# Substitutions in a nanobody against a DUF1934 family protein

The target is a DUF1934 family protein from Mycoplasma nasistruthionis.

Target sequence: MNNKIKFKSVFTTLHDNKQQIIQFDAPLTIEEYPEEGFKQLIFNEPKLNQKNIIELYDNKAIFYTDNTTVELLQEGFGDVTINLTVPNNPNPIVMNWFTKVQEFTVSSNYLNFKYQMYSDKDTEAHTEFDLQIEIYQTEAN

Starting nanobody, numbered sequentially along the chain: QVQLVESGGGLVQAGGSLRLSCAASGFSVRRNNMYWYRQAPGKEREWVAAIKRFSDDTEYADSVKGRFTISRDNAKNTVYLQMNSLKPEDTAVYYCYVVENKQYWGQGTQVTVSA

Predicted structure:
């Protein structure tokens, strides 16, 4: 049996209410780390072939791409780090944003995270996300 | 507390080799892109090498390609820079760098390459 991920993120820029949808299915590798209290979901976004790793804990989820880390905490603000450092630039460039989760659902084959993203904790949210993830299996050749 | 400690610098003749180490604490080198930078006297700090998180993918500045190799040991939480065929223009303070929740720099280690 081959694991697959169905990924759907609906995100809305709150300034103008413009909405975008990222949706795909991809092969999924699951790695268990029970002694450290998490598991990893490893998959590539198929259009750009960009590696994604999700570390799942009971009360948080951390999303990694090559240059971005998004922390979703069940309670409180999570950190977002966007590393814009480019080769041959003498100065590294980093942006720090924040998340606030409104809905945090983690089950064996379904995840739902509704959250907002902020450039500054003291201002209104910039973007709202509704992320749904389904884990399913297909037959091996 | 995030901390980066470089070591292994020193004086070496042109054509020689050195191996730099960056011992990390307070975060995982496996989960983070890790970088080496250097700064020669009177010059701007420049990028030297990078190793991507969760992989063995590496990148190098053109000036060091083929001579320098970045690597890491996840078990020791340490990043290395193997420097071969050293030239006087490699003389600089070498810094380990990470973006974890913000930017962190090591204190630096001096490399001096004599003719």
């Amino acid at each position: 049996m081959n694991n697959k991920i169905k990924f759907k993120s609906v995100f809305t820029t709150l300034h103008d209410n413009k909405q975008q949808i990222i949706q795909f299915d991809a092969p999924l590798t699951i790695e268990e780390y029970p002694e450290e209290g998490f598991k990893q979901l490893i998959f590539n976004e198929p259009k750009l072939n960009q590696k994604n790793i999700i570390e799942l804990y009971d009360n948080k989820a951390i999303f990694y791409t090559d240059n971005t880390t998004v922390e979703l905490l069940q309670e409180g603000f999570g950190d977002v780090t966007i590393n814009l450092t480019v080769p041959n630039n003498p100065n590294p460039i980093v942006m720090n944003w924040f998340t606030k989760v409104q809905e945090f659902t983690v089950s064996s084959n379904y995840l739902n995270f509704k959250y907002q993203m902020y450039s500054d904790k003291d201002t209104e949210a910039h973007t709202e996300f509704d992320l749904q993830i389904e884990i399913y299996q297909t037959e091996a050749n | 507390q995030v901390q980066l400690v470089e070591s292994g610098g020193g004086l070496v003749q042109a054509g020689g080799s050195l191996r730099l180490s960056c011992a990390a604490s307070g975060f995982s080198v496996r989960r983070n892109n890790m970088y080496w930078y250097r700064q020669a006297p009177g010059k701007e700090r420049e990028w030297v090498a990078a190793i991507k998180r969760f992989s063995d993918d590496t990148e190098y500045a053109d000036s060091v390609k083929g001579r320098f190799t970045i690597s890491r040991d996840n078990a020791k939480n340490t990043v290395y820079l193997q420097m071969n065929s050293l030239k006087p223009e490699d003389t600089a303070v070498y810094y380990c760098y990470v973006v974890e929740n913000k930017q962190y720099w090591g204190q630096g280690t001096q490399v001096t390459v004599s003719a």

Every structure and binding outcome here is a computed prediction, and none comes from measurement.

## CDR1 and its neighboring loops

The first mutant is Ser28Thr, at a CDR1 position that makes no steady contact with the target. Predicted binding is essentially unchanged. Threonine makes no steady contact either, so its extra methyl group probably has nothing to act on. The starting design remains the current lead.

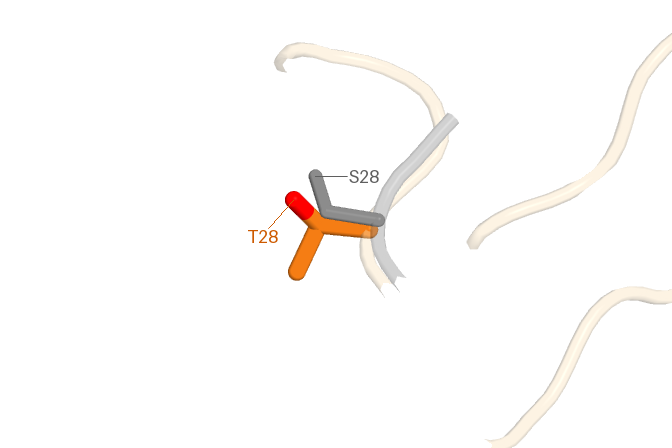
Ser28Thr, with no target residue near enough to draw; close-ups show the old side chain in gray, the new one in orange and target residues in blue. The close-ups each come from a single predicted structure, whose polar contacts are dashed; some don't hold up in repeat predictions, and the text doesn't count them.

Asn33Asp changes a CDR1 residue that hydrogen-bonds to the target's Asn67 and to the backbone of Asp66. Predicted affinity increases, and this mutant becomes the current lead. Asp33 loses those bonds and only grazes the target's Asp66 and Asn83, while the binder's Lys52 gains a hydrogen bond to the Asp66 backbone. The new negative charge may help position that lysine, though the contacts alone do not explain the gain.

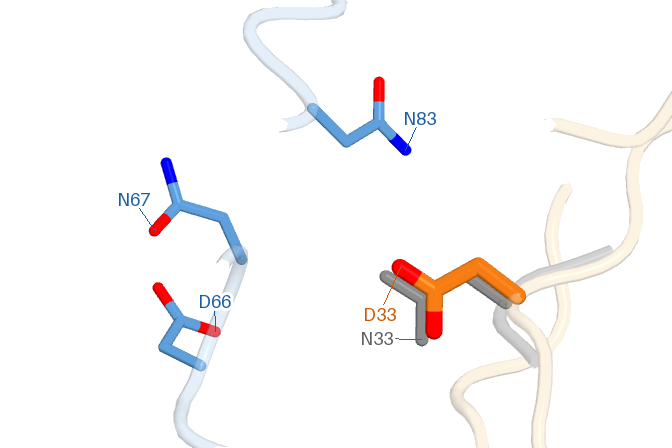
Asn33Asp with the target's Asp66, Asn67 and Asn83.

Arg53Lys/Glu100Lys alters two loops. In CDR2, Arg53 rests against the target's Tyr64 and hydrogen-bonds to Thr69 and the backbones of Thr65 and Thr68. In CDR3, Glu100 only brushes the target's Thr81. Predicted binding is weaker, so the pair is dropped. Lys100 gains a backbone hydrogen bond to Thr81. Lys53 keeps Tyr64 and Thr65 and reaches the Asp66 backbone, but loses Thr68 and Thr69. A lysine amine plausibly cannot span as many acceptors as arginine's broad guanidinium group, although either substitution could be responsible.

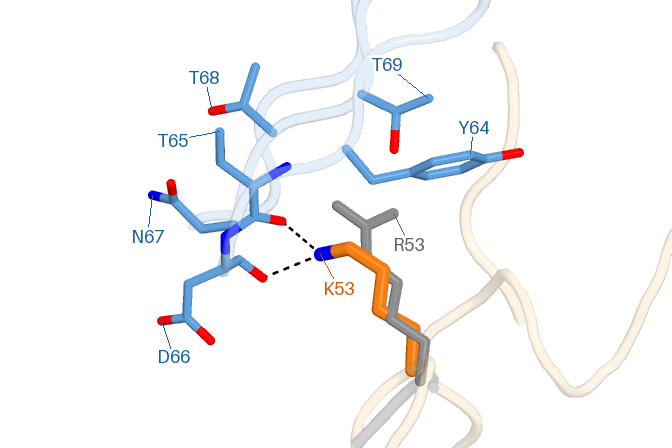
Arg53Lys with the target's stretch from Tyr64 to Thr69.

Arg30Phe/Tyr35His lies within CDR1. Arg30 has only glancing contact with the target's Tyr33 and Gln40, whereas Tyr35 hydrogen-bonds to Asn83 and lies against Thr85. Predicted affinity is lower, and the current lead stands. Phe30 finds no steady partner, and His35 scarcely reaches Asn83. The binder's Arg31 also loses its packing on Tyr64, and Lys52 its bond to the Asp66 backbone. Histidine may be too short to replace tyrosine's hydroxyl, but its effect is not separated from that of Phe30.

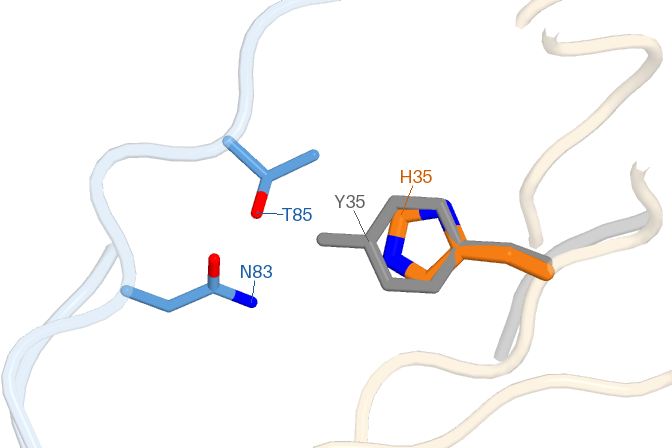
Tyr35His with the target's Asn83 and Thr85.

Arg53His/Phe54Glu/Tyr97Trp replaces the hydrogen-bonding arginine of CDR2 along with two aromatic residues. Phe54 sits against the target's Ile53 and Tyr64, with a backbone hydrogen bond to Lys51, and Tyr97 in CDR3 leans on Pro92. The combination is predicted to be severely damaging and is discarded. No reliable binding pose emerges, so new contacts cannot be read. Shortening residue 53 and putting a charge against a hydrophobic patch are both plausible causes.

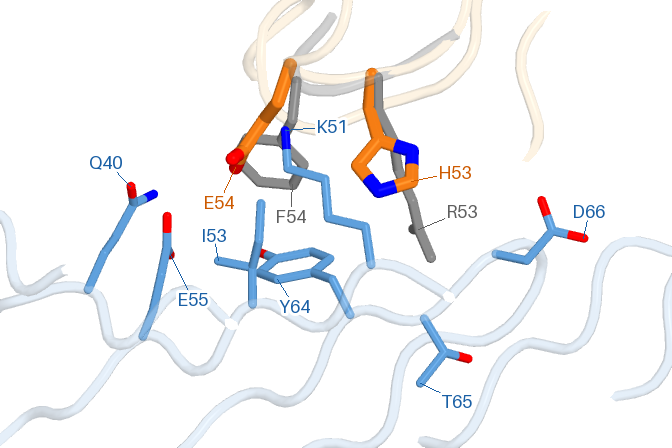
Arg53His/Phe54Glu laid onto the earlier design's pose, with target residues including Lys51, Ile53, Tyr64 and Asp66.

In Arg31Lys/Glu100Gly, the CDR1 arginine being replaced forms a salt bridge with the target's Glu55 and packs against Phe38, Glu55 and Tyr64. Glu100 has just its faint contact with Thr81. Predicted binding is improved, making this the current lead. Lys31 keeps the salt bridge and the Tyr64 contact, Gly100 hydrogen-bonds to Thr81 through its backbone, and the binder's Asp33 now hydrogen-bonds to the target's Asn83. Glycine may let CDR3 settle closer while lysine preserves the charge pair, but neither can be credited alone.

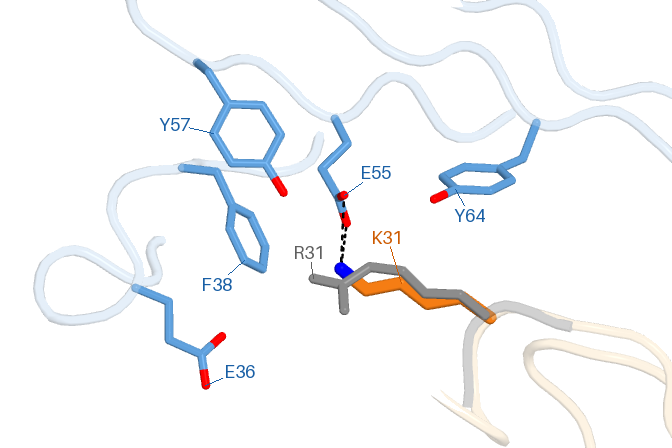
Arg31Lys with the target's Glu36, Phe38, Glu55, Tyr57 and Tyr64.

## CDR2 and the target's Tyr64 to Thr69 stretch

Arg53Phe/Phe54Leu exchanges the arginine that bonds to the target's Thr65, Thr68 and Thr69, and the ring that covers Ile53 and Tyr64. Predicted affinity decreases sharply, and the mutant is set aside. The model cannot place it with confidence. A phenylalanine side chain donates no hydrogen bonds, so it would likely leave arginine's polar partners unsatisfied, and leucine may add to the loss.

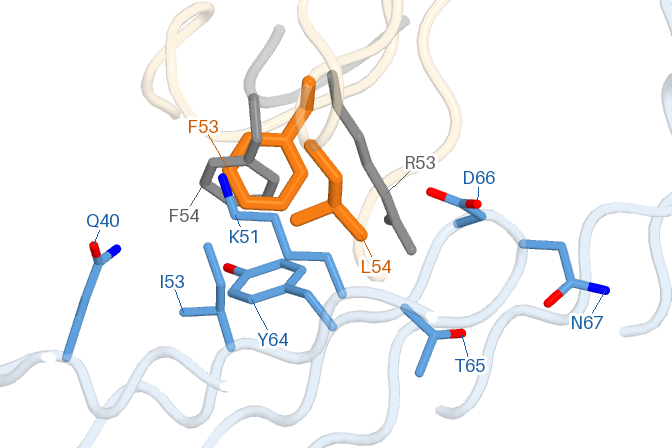
Arg53Phe/Phe54Leu with target residues including Lys51, Ile53, Tyr64, Thr65 and Asp66.

Asp33Glu/Lys52Val/Arg53Lys involves a cluster of polar contacts. Asp33 bonds to the target's Asn83, Lys52 meets Asp66 through packing, a salt bridge and a backbone hydrogen bond, and Arg53 holds its threonine partners. Predicted binding is far weaker, so none of these is kept. Again there is no dependable pose. Valine cannot form the salt bridge, and the other substitutions preserve charge but change reach, so the damage may be shared.

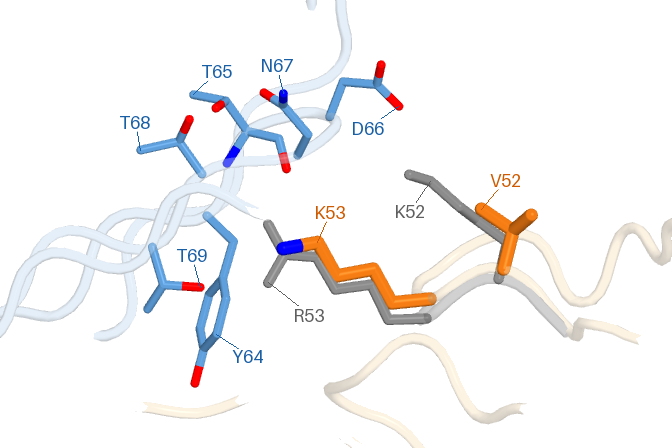
Lys52Val/Arg53Lys laid onto the earlier design's pose, with the target's Tyr64 through Thr69.

## CDR3 and the target's strands

Ser28Thr/Asp56Thr/Asn101Leu spans all three loops. Neither Ser28 nor Asp56, in CDR2, touches the target steadily, while Asn101 in CDR3 lies against the target's Asp79. The set is predicted to be advantageous, and all three substitutions enter the current lead.

Both new threonines remain without steady contacts. Leu101 packs against the target's Thr69, Glu71 and Asp79, and its backbone hydrogen-bonds to Thr81. The pose shifts: the binder's Lys31 gains a hydrogen bond to Gln40 and packing on Ile53, while Arg30 comes near the like-charged Lys51. The binder's Tyr35, Tyr37 and Glu44 lose contact with Thr85, Pro92 and Pro90, respectively. Leucine is the likeliest contributor, since it can cover the carbon-rich parts of polar side chains, but it is not tested alone.

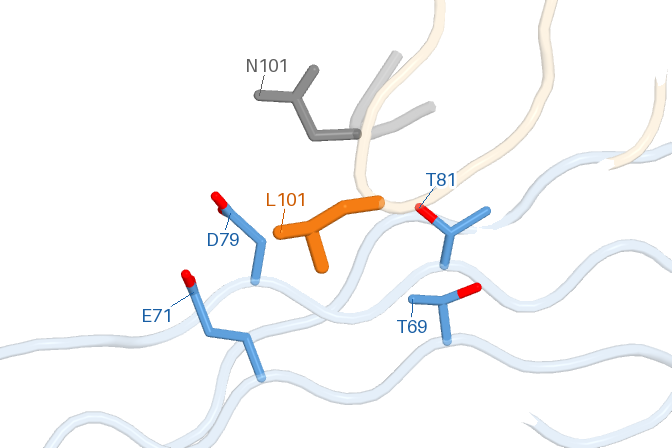
Asn101Leu with the target's Thr69, Glu71, Asp79 and Thr81.

## The patch around the target's Ile53 and Glu55

Phe54Leu now appears by itself. In the current lead, this CDR2 ring contacts the target's Lys51, Ile53, Tyr64 and Thr65. Predicted binding is reduced, and phenylalanine stays. Leucine retains Lys51 and Ile53 but loses Tyr64 and Thr65. Elsewhere, the binder's Tyr35 trades Pro92 for Thr85 and Trp47 leaves Pro90, while Lys31 and Tyr37 gain packing. Hydrophobicity alone seems insufficient here, and the broad, flat ring probably fills the patch better.

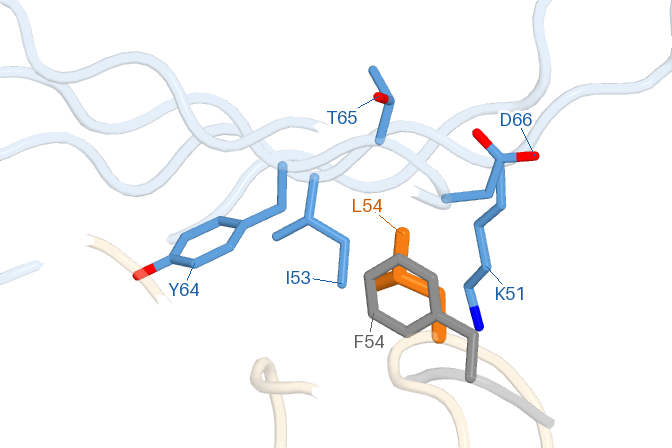
Phe54Leu with the target's Lys51, Ile53, Tyr64, Thr65 and Asp66.

Lys31Ser shortens the CDR1 residue that forms a salt bridge with the target's Glu55, hydrogen-bonds to Gln40 and lies along Ile53 and Tyr64. Predicted affinity is lower, so lysine is retained. Serine keeps only the Tyr64 contact. The binder's Arg30 picks up Gln40 and a salt bridge with the target's Glu31, but its Gln103 loses hydrogen bonds to Thr81 and Asn96. Position 31 appears to need a long, positive side chain, which both arginine and lysine supply.

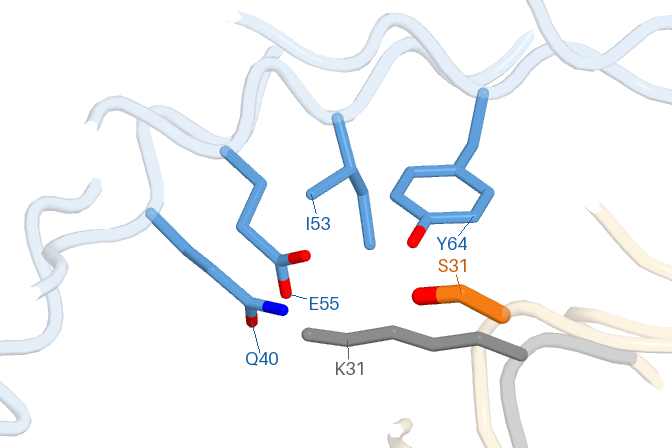
Lys31Ser with the target's Gln40, Ile53, Glu55 and Tyr64.

## Around the target's Asn83

Asp33Asn restores the starting residue in place of the aspartate that hydrogen-bonds to the target's Asn83. Predicted binding is much weaker, and the current lead holds. Asn33 makes only marginal contact with Asp66 and Asn83, and the binder's Lys31 loses Gln40 and Ile53. Contacts regained by its Arg53 and Phe54 evidently do not compensate. Because the two side chains are almost the same size, the carboxylate's charge or its strength as a hydrogen-bond acceptor probably matters, consistent with the earlier Asn33Asp result.

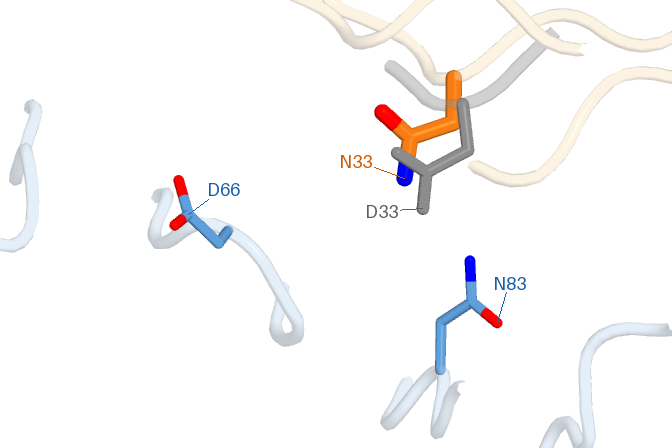
Asp33Asn with the target's Asp66 and Asn83.

Asp33Asn/Gly100Glu combines that reversion with another, at the glycine whose backbone bonds to the target's Thr81. Predicted affinity decreases steeply, and the mutant is not kept. The pose moves, Asn33 bonds to the Asp66 backbone instead of Asn83, and Glu100 has no steady contact. The binder's Lys52 recovers its salt bridge with Asp66, but Lys31 again loses Gln40 and Ile53. Since Asp33Asn alone causes a large predicted loss, this says little about position 100.

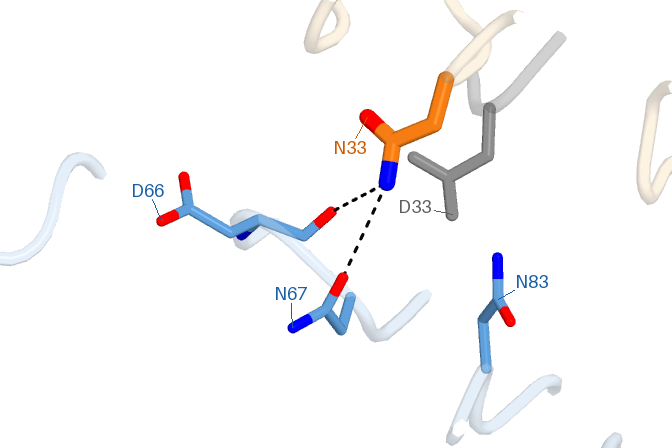
Asp33Asn with the target's Asp66, Asn67 and Asn83.

Tyr97Met/Val99Asn lies in CDR3, where Tyr97 only skims the target's Pro92 and Val99 nestles against Asn83, Pro92 and Val94. The pair is predicted to be highly damaging and is dropped. Met97 has no steady partner, and Asn99 keeps only Val94. The binder's Trp47 gains contact with Pro92, but Gln103 loses Thr81, Val94 and Asn96. A polar amide may fit poorly in valine's largely nonpolar niche, though methionine could also contribute.

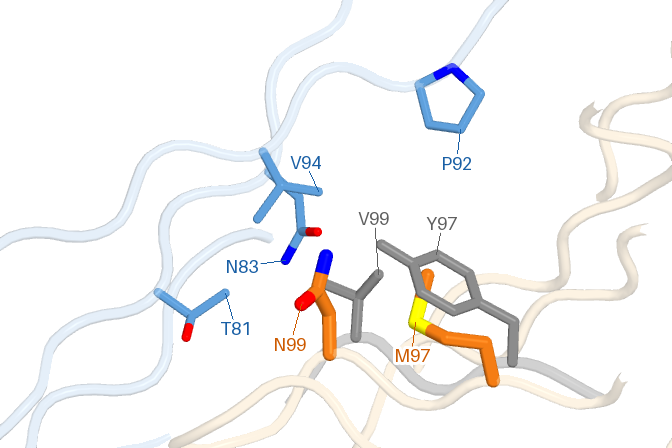
Tyr97Met/Val99Asn with the target's Thr81, Asn83, Pro92 and Val94.

Arg53Thr/Val99Leu/Leu101Gly alters three well-connected residues. Arg53 bonds to the target's Thr65, Thr68 and Thr69 and rests on Asp66, Val99 fills its niche, and Leu101 covers Thr69, Glu71 and Asp79. Predicted binding is greatly reduced, leaving the current lead in place. The mutant has no trustworthy pose. Threonine likely lacks arginine's reach, glycine removes a packing side chain, and leucine may crowd position 99, but these effects cannot be separated.

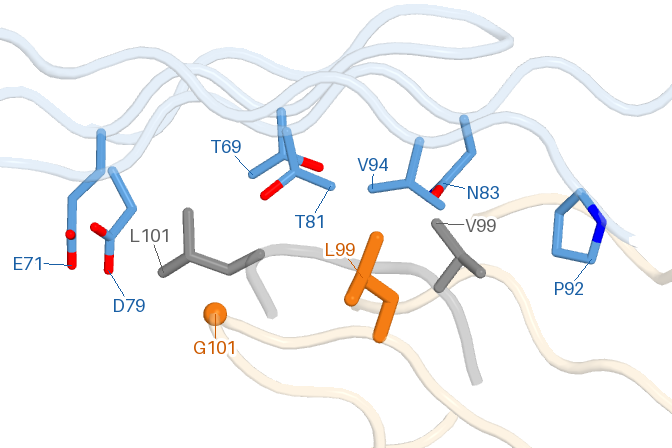
Val99Leu/Leu101Gly with the target's Thr69, Glu71, Asp79, Thr81, Asn83, Pro92 and Val94.

Phe54Leu/Val99Ala trims both the ring on the target's Ile53 and Tyr64 and the valine beside Pro92 and Val94. Predicted affinity is far lower, and the mutant is discarded. Its placement on the target is uncertain. Phe54Leu alone has a smaller predicted cost, which suggests that losing valine's methyl groups adds to the damage.

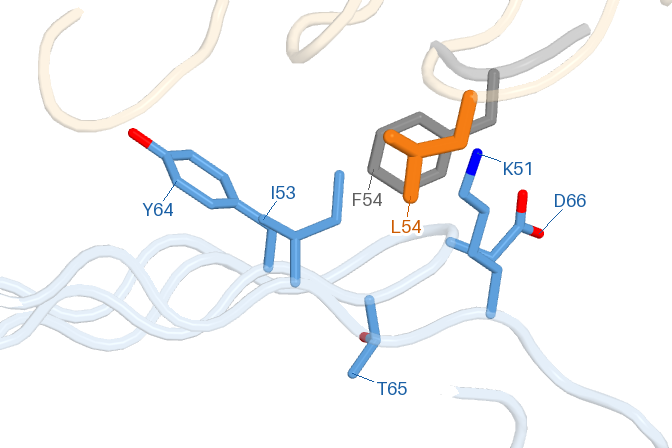
Phe54Leu with the target's Lys51, Ile53, Tyr64, Thr65 and Asp66.

## What this target wants from a binder

The best design overall carries Ser28Thr/Arg31Lys/Asn33Asp/Asp56Thr/Glu100Gly/Asn101Leu. Its predicted binding is far stronger than that of the starting nanobody, and its interface is modelled with confidence.

Final sequence: QVQLVESGGGLVQAGGSLRLSCAASGFTVRKNDMYWYRQAPGKEREWVAAIKRFSTDTEYADSVKGRFTISRDNAKNTVYLQMNSLKPEDTAVYYCYVVGLKQYWGQGTQVTVSA

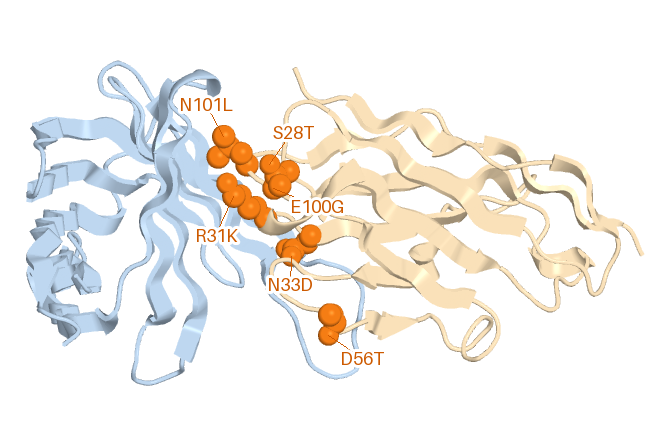
The whole final complex, with the target in pale blue, the binder in pale orange and the side chains that differ from the start as orange spheres.

In CDR1, the predictions favor a long, positive residue at position 31 to pair with the target's Glu55, and aspartate at 33 facing Asn83. The binder's Tyr35 also bonds to Asn83. In CDR2, they favor an aromatic ring at 54 over the target's Ile53 and Tyr64. Arginine at 53 bonds to Thr65, Thr68 and Thr69, and every mutant replacing it has weaker predicted binding, although each carries other substitutions too.

In CDR3, the favored arrangement has valine at 99 against the target's Pro92 and Val94, then glycine and leucine with their backbones bonded to Thr81. The evidence for these comes from combined substitutions. The binder's Lys102 adds a salt bridge with Asp79 and its Gln103 bonds to Thr81 and Asn96, though neither is varied. Positions 28 and 56 make no steady contact.

The predictions argue against shortening residue 31 to serine, neutralizing Asp33 or shrinking Phe54 to leucine, and more tentatively against replacing Arg53 or making residue 99 smaller or polar. Even a seemingly conservative substitution can be costly in these models when it changes the charge or shape that the target's surface accommodates.